# Reading a nanobody interface with thioredoxin

The target is thioredoxin: MLIFIPMTVKFLDFWAPWCSPCKMMNPILEELKKEWGDKVEVVEINVDENPSEAQKYGVMSIPTYVIEKDGKEIGRKIGVTSKEELNKLALS

The starting nanobody, numbered sequentially along its chain: QLQLVESGGGLVQAGGSLRLSCTASGSAYLMGWFRQGPGKEREFVAVIFVSSGRAYYVDSVKGRFTISRDNAKNTLYLQMNSLKSEDTAVYYCAAVRYSDPTRDYWGKGTRVTVSS

Computed backbone of the complex, before any changes:
């Protein structure tokens, strides 16, 4: 019997309702969520409602996408980012 | 600085077609269309990545609207077919530059009215 040690990949999406580049990314993120399924946990963080989370991650501009693996940040992308680049980062 | 100028809006009957244009004063990474209908918030319509040509649409316009670009003219298009009264809005061209992909640039908009 193998002991399950969870290897969780989190994709943190820092956004706000007033952020038009964030809205431009919505259809891309919806496609990625479908393709990732259970492999990547997508966490959407509205910075207006969660200023302490934005501060904790040092998010200075939006959109910002932070990838964590087992709770450790492995990379981030700031600003509009292609589907291919986000996928590469999340599954690296 | 990036300037965006929309054109091609007007009055059209339901079921008709209209083509919007947006000329950019410089290069962009991502360009797209938003619209604001009467009494509504501005909503996303379509976006295209300039280099790859990959396009994405809001569900309500899929199959009816086509976004495209003429890279030589720095001009973005929105071909709108099978227009509905619900498509009545001011249409805004938007862009993001590669040099600062968190900053958006906007045109002043062009009005589309779809009559029944």
């Amino acid at each position: 019997m193998l002991i399950f040690i969870p290897m969780t990949v989190k994709f943190l999406d820092f956004w706000a309702p007033w952020c038009s580049p964030c809205k431009m990314m919505n259809p891309i993120l919806e496609e990625l969520k479908k393709e990732w399924g259970d492999k990547v946990e997508v966490v959407e963080i509205n910075v207006d409602e969660n200023p302490s989370e934005a501060q904790k991650y040092g998010v200075m501009s939006i959109p910002t996408y932070v990838i964590e693996k087992d709770g450790k940040e492995i990379g981030r992308k700031i600003g509009v980012t292609s589907k291919e680049e986000l996928n590469k980062l999340a599954l690296s | 600085q990036l300037q965006l100028v929309e054109s091609g809006g007007g009055l059209v009957q339901a079921g008709g077609s209209l083509r919007l244009s947006c000329t950019a004063s410089g290069s962009a990474y991502l360009m797209g269309w938003f619209r604001q209908g009467p009494g509504k918030e501005r909503e996303f319509v379509a976006v295209i990545f300039v280099s790859s040509g990959r396009a994405y649409y809001v569900d309500s316009v899929k199959g009816r609207f086509t976004i495209s670009r003429d890279n030589a003219k720095n001009t973005l298009y929105l071909q709108m077919n099978s227009l509905k009264s619900e498509d009545t809005a001011v249409y805004y061209c938007a862009a993001v530059r590669y040099s600062d992909p968190t900053r958006d640039y906007w045109g002043k908009g062009t009005r589309v009215t779809v009559s029944s």

All structures and binding outcomes here are computed predictions, with no experimental measurements behind them.

## The loops facing target Val80

The first variant combines p.Pro101Ile and p.Thr102Ile. Binder Pro101 rests on target Gly79 and Val80, sharing a backbone hydrogen bond with Val80, while binder Thr102 meets target Ser61, Ile62 and Ile78. True or false: this variant and the starting design, our baseline, are predicted to bind about equally?

Result: False; predicted binding is far worse. No reliable binding arrangement emerges. Losing proline's rigidity or threonine's small polar side chain could be responsible.

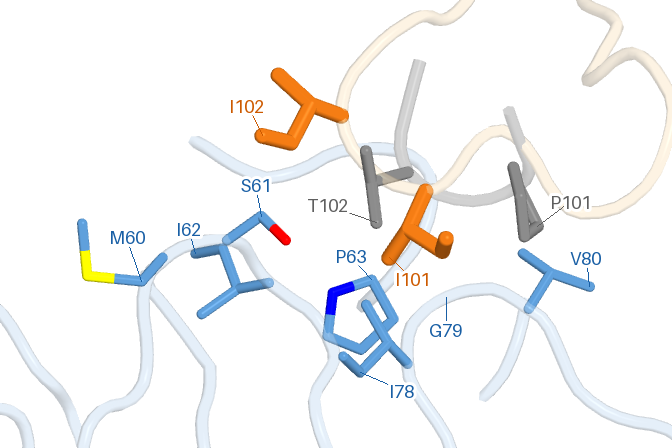
Mutations p.Pro101Ile and p.Thr102Ile are overlaid on the earlier pose near target Ser61, Ile62, Ile78 and Val80, with old side chains gray, new ones orange and target residues blue. Each close-up shows one of several predicted models, with close polar atoms joined by dashes; the discussion ignores those that don't recur across predictions.

Binder Leu30 lies against target Met24 and Val80. Does p.Leu30Arg, together with p.Thr102Gln beside target Ile62 and Ile78, leave predicted binding better or worse?

Result: Far worse. The nanobody's placement becomes uncertain. Burying a charge among hydrophobic residues is probably costly, though the longer glutamine may contribute.

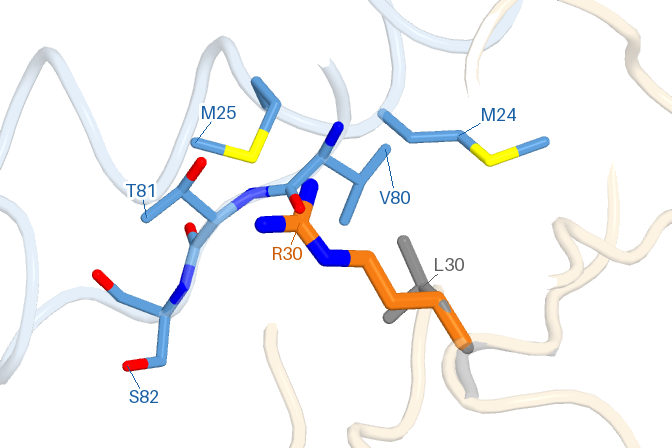
Mutation p.Leu30Arg is overlaid on the earlier pose beside target Met24, Met25 and Val80.

## The face against the target helix

Binder Val47 only grazes target Met24. What does p.Val47Tyr do to predicted affinity?

Result: It lowers it sharply. There is no dependable complex to inspect, but a tyrosine ring may need more room than this site offers.

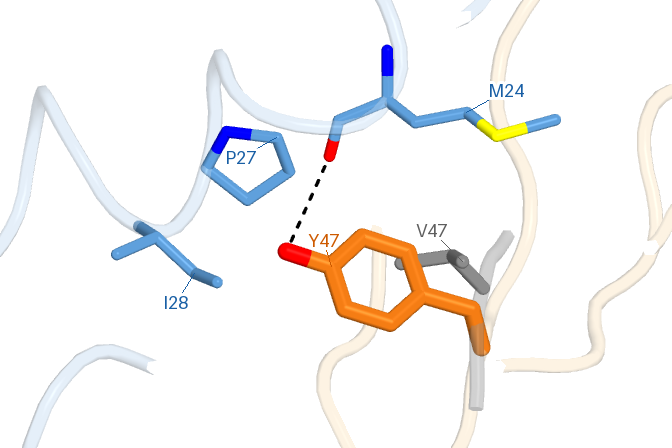
Mutation p.Val47Tyr appears with target Met24, Pro27 and Ile28.

Binder Tyr56 lies across target Pro27, Ile28 and Glu31. True or false: the p.Tyr56Trp variant and the baseline bind about equally in the prediction?

Result: False; the variant is predicted to bind better and becomes the baseline. Trp56 keeps those contacts and adds a hydrogen bond to target Glu31, although binder Val96 loses touch with target Met24. The broad indole probably suits this stretch because it can cover nonpolar surface while donating a hydrogen bond.

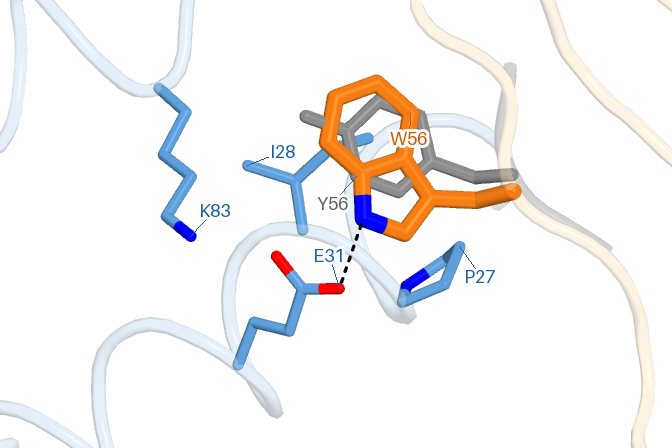
Mutation p.Tyr56Trp appears with target Pro27, Ile28, Glu31 and Lys83.

## CDR3 and CDR1

Binder Thr102, in the CDR3 loop, sits among target Ser61, Ile62 and Ile78. Is binding expected to be better or worse with p.Thr102Phe alone?

Result: Far worse. The variant finds no convincing position on the target. Nearby isoleucines offer hydrophobic surface, but apparently too little space for a ring.

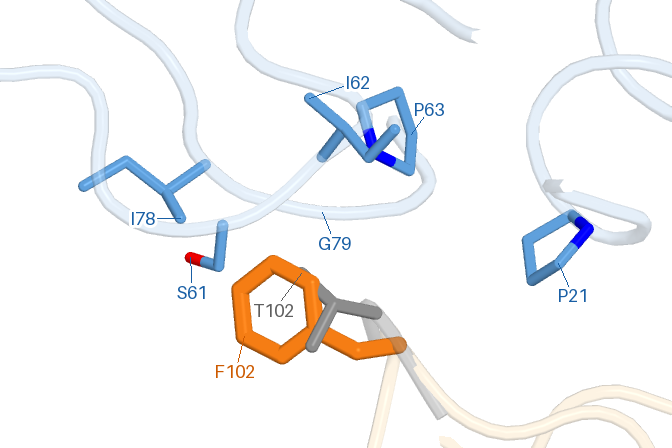
Mutation p.Thr102Phe is shown among target Ser61, Ile62, Pro63 and Ile78.

Binder Val96 bridges target Pro21 and Val80. What does p.Val96Phe do to computed affinity?

Result: It lowers it greatly. The binding geometry is unresolved. Both side chains are hydrophobic, so size or shape is the likelier problem.

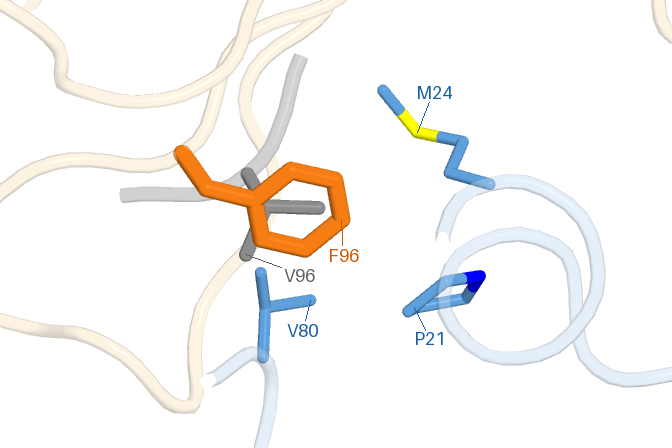
Mutation p.Val96Phe is shown with target Pro21, Met24 and Val80.

Next come p.Pro101Met, where the proline touches target Gly79 and Val80, and p.Thr102Ser, where the threonine touches target Ser61, Ile62 and Ile78. True or false: predicted binding stays about level with the baseline?

Result: False; it is predicted to be worse. Met101 preserves the packing and backbone hydrogen bond. Ser102 hydrogen-bonds to target Ser61 but leaves both isoleucines. Elsewhere, binder Trp56 reaches target Lys83, and binder Phe49 loses target Val80. Threonine's methyl group may supply useful packing, though a looser loop could also explain the decline.

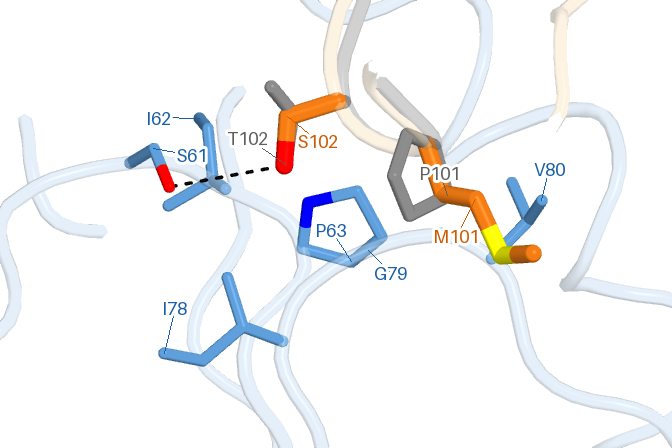
Mutations p.Pro101Met and p.Thr102Ser appear with target Ser61, Ile62, Ile78, Gly79 and Val80.

Binder Tyr29 leans on target Val80 and hydrogen-bonds to the backbone of target Ser82. Does p.Tyr29Asp, paired with p.Pro101Lys beside target Gly79 and Val80, make modelled binding better or worse?

Result: Far worse. No trustworthy complex is found. Both mutations bring charge near target Val80, which plausibly favors nonpolar neighbours, but their effects cannot be separated.

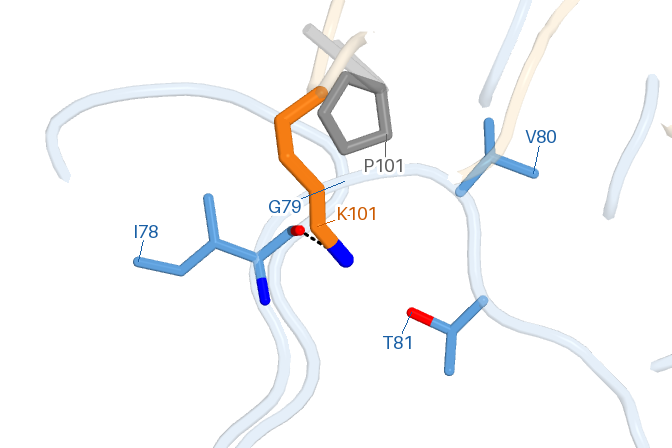
Mutation p.Pro101Lys appears beside target Ile78, Gly79, Val80 and Thr81.

Return to binder Val96, between target Pro21 and Val80. What does p.Val96Leu do to predicted affinity?

Result: It lowers it steeply. The nanobody again lacks a reliable placement. Leucine adds just one carbon and moves the branch point outward, which suggests a closely fitted site.

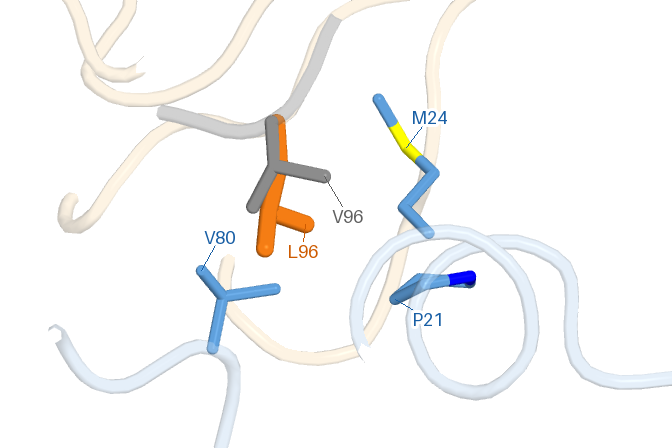
Mutation p.Val96Leu is overlaid on the earlier pose with target Pro21, Met24 and Val80.

Now take p.Tyr29Leu with p.Asp104Ala. Binder Tyr29 contacts target Val80 and Ser82, while binder Asp104 lies against target Ser20 and Pro21. True or false: variant and baseline are expected to bind about equally?

Result: False; predicted binding is far better, and both mutations join the baseline. Leu29 retains target Val80 without the hydrogen bond to Ser82, and Ala104 retains target Pro21. Binder Phe49 gains target Met25, and binder Ala94 gains target Met24. Smaller nonpolar side chains may let the surfaces settle together with less cost in shedding water, but neither mutation can be credited alone.

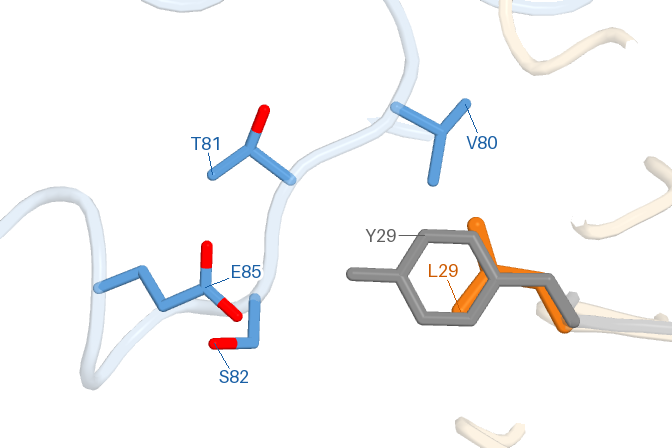
Mutation p.Tyr29Leu is shown with target Val80, Thr81, Ser82 and Glu85.

Binder Val47 now rests on target Met24, and binder Val96 still spans target Pro21 and Val80. What do p.Val47Asn and p.Val96Trp together do to modelled affinity?

Result: They lower it drastically. The complex is too uncertain to read. Tryptophan probably crowds position 96, and asparagine may be a poor partner for methionine.

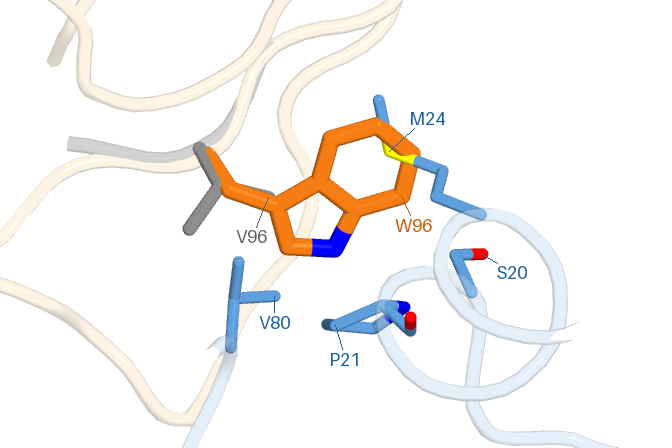
Mutation p.Val96Trp is overlaid on the earlier pose near target Ser20, Pro21, Met24 and Val80.

The mutation p.Val96Ala shortens that same side chain between target Pro21 and Val80. Does it leave predicted binding better or worse?

Result: Far worse. Ala96 reaches target Val80 but no longer Pro21, and binder Phe49 loses target Met25. With larger and smaller replacements both faring badly, valine seems to match the available space.

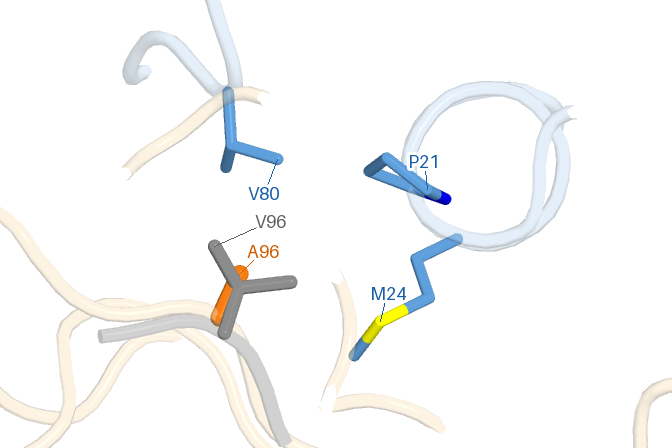
Mutation p.Val96Ala appears with target Pro21, Met24 and Val80.

## The CDR2 edge and the surroundings of target Met24

Binder Phe49 touches target Met25, Ile28, Val80, Thr81 and Ser82, whereas binder Arg97 has no consistent partner on the target. True or false: a variant with p.Phe49Gln and p.Arg97Ala is predicted to bind about as well as the baseline?

Result: False; it is predicted to bind better, and both mutations are kept. Gln49 still touches target Ser82 and trades the remaining packing for hydrogen bonds to target Glu84 and the Lys83 backbone. Binder Val47 loses target Met24, and binder Ala104 loses target Pro21. Well-placed polar bonds may outweigh the lost packing, although removing the arginine could help indirectly.

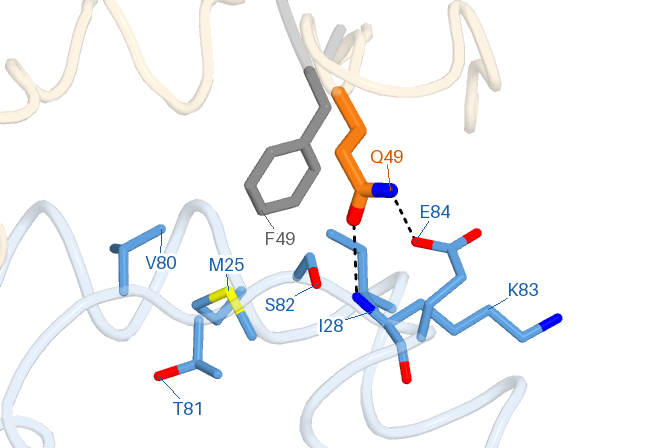
Mutation p.Phe49Gln is shown among target Met25, Ile28, Ser82, Lys83 and Glu84.

Binder Gln49 bonds to target Lys83 and Glu84, and binder Trp56 covers target Pro27, Ile28 and Glu31. What do p.Gln49Asn and p.Trp56Thr do to expected affinity?

Result: They lower it. Asn49 loses the hydrogen bonds and merely brushes target Ser82. Thr56 keeps target Pro27 and the bond to Glu31 but gives up Ile28. Binder Val47 picks up that isoleucine, and binder Ala104 regains target Pro21. Both replacements probably lack the reach of the originals.

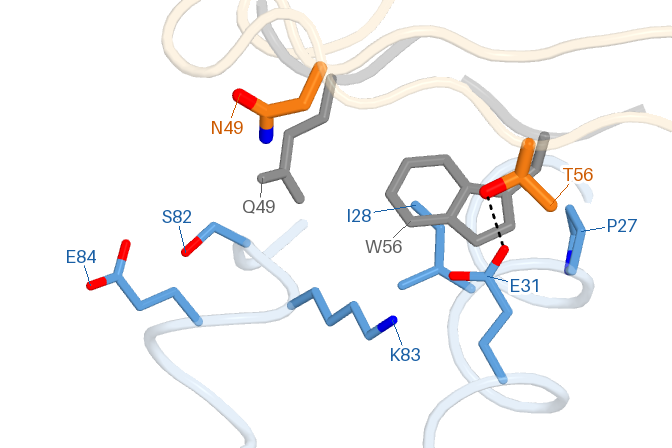
Mutations p.Gln49Asn and p.Trp56Thr appear with target Pro27, Ile28, Glu31, Ser82 and Glu84.

Binder Gly32 just skims target Met24, while binder Ala94 sits against it. Do p.Gly32Ala and p.Ala94Tyr make computed binding better or worse?

Result: Far worse. Both new residues and binder Val47 contact target Met24, and Tyr94 also reaches target Pro21. However, binder Phe34, Val96 and Pro101 lose target Lys23, Pro21 and Gly79, respectively. Added bulk may wedge the surrounding interface apart.

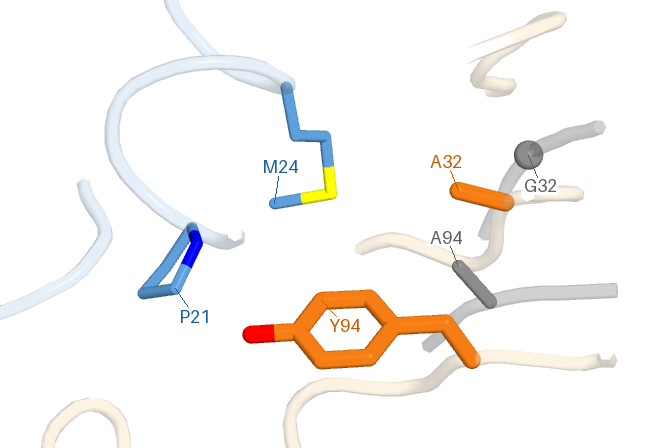
Mutations p.Gly32Ala and p.Ala94Tyr are shown with target Pro21 and Met24.

Consider p.Gln49Met, replacing the amide bonded to target Lys83 and Glu84, with p.Trp56Tyr, replacing the indole over target Pro27, Ile28 and Glu31. True or false: variant and baseline have about equal predicted binding?

Result: False; the variant is predicted to bind worse. Met49 touches target Ser82 without hydrogen bonding, Tyr56 keeps tryptophan's contacts, including the bond to target Glu31, and binder Ala104 regains target Pro21. The missing amide is a likely cause, but tyrosine also trails tryptophan in the earlier single mutation, perhaps because it covers less surface.

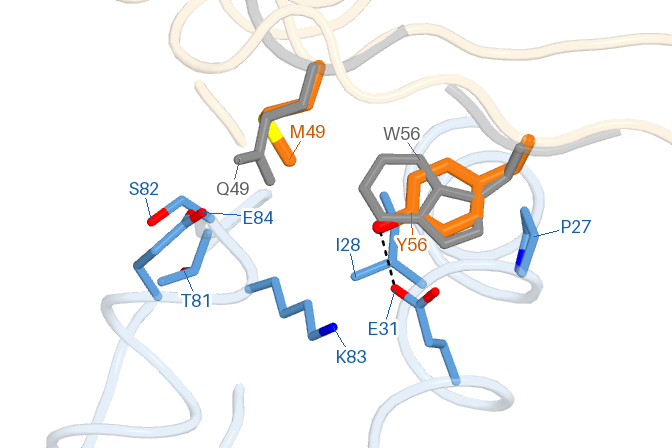
Mutations p.Gln49Met and p.Trp56Tyr appear with target Pro27, Ile28, Glu31, Ser82 and Glu84.

Binder Ser51 makes glancing contact with target Ser82, and binder Ala94 rests on target Met24. Do p.Ser51Tyr and p.Ala94Leu leave predicted binding better or worse?

Result: Neither; predicted binding looks about equal, and the baseline stays. Tyr51 makes no lasting target contact, Leu94 keeps target Met24, and binder Ala104 regains target Pro21. Position 94 seems to tolerate moderate bulk, at least in this pairing.

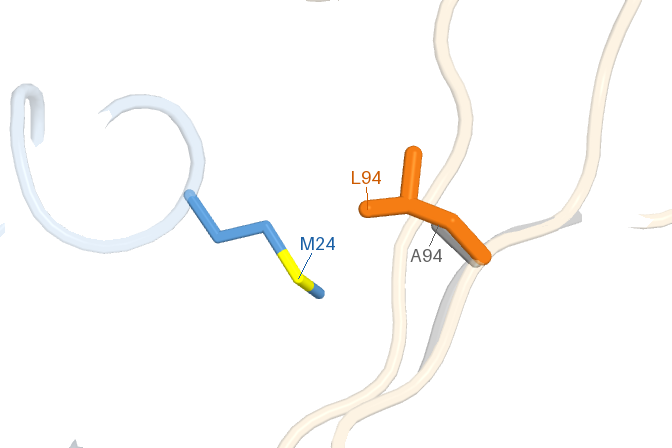
Mutation p.Ala94Leu is shown beside target Met24.

## The whole interface

The best design carries p.Tyr29Leu, p.Phe49Gln, p.Tyr56Trp, p.Arg97Ala and p.Asp104Ala. It is predicted to bind far better than the start, with a confidently modelled interface.

Its sequence is: QLQLVESGGGLVQAGGSLRLSCTASGSALLMGWFRQGPGKEREFVAVIQVSSGRAWYVDSVKGRFTISRDNAKNTLYLQMNSLKSEDTAVYYCAAVAYSDPTRAYWGKGTRVTVSS

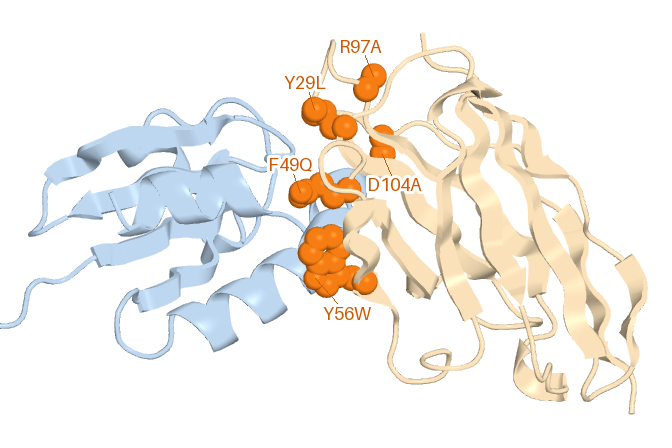
The final complex shows thioredoxin in pale blue and the nanobody in pale orange, with side chains that differ from the start as orange spheres.

What does thioredoxin want from this binder? The predictions favor a closely fitted hydrophobic centre over target Pro21, Met24 and Val80, supplied by binder Leu29, Leu30, Phe34, Ala94 and Val96. Valine outperforms every replacement tried at 96. Alongside, binder Pro101 bonds to the backbone of target Val80, compact Thr102 fits against target Ile62 and Ile78, and binder Ala104 and Trp106 meet target Ser20.

At the edge, the predictions favor reach and hydrogen bonding: binder Gln49 extends to target Lys83 and Glu84, while binder Trp56 covers the helix and bonds to target Glu31, which also forms a salt bridge with binder Arg54.

They disfavor aromatic bulk at binder positions 47, 96 and 102. Paired mutations also suggest avoiding new charges beside target Val80, crowding at binder positions 32 and 94 together, and shorter side chains at 49 and 56.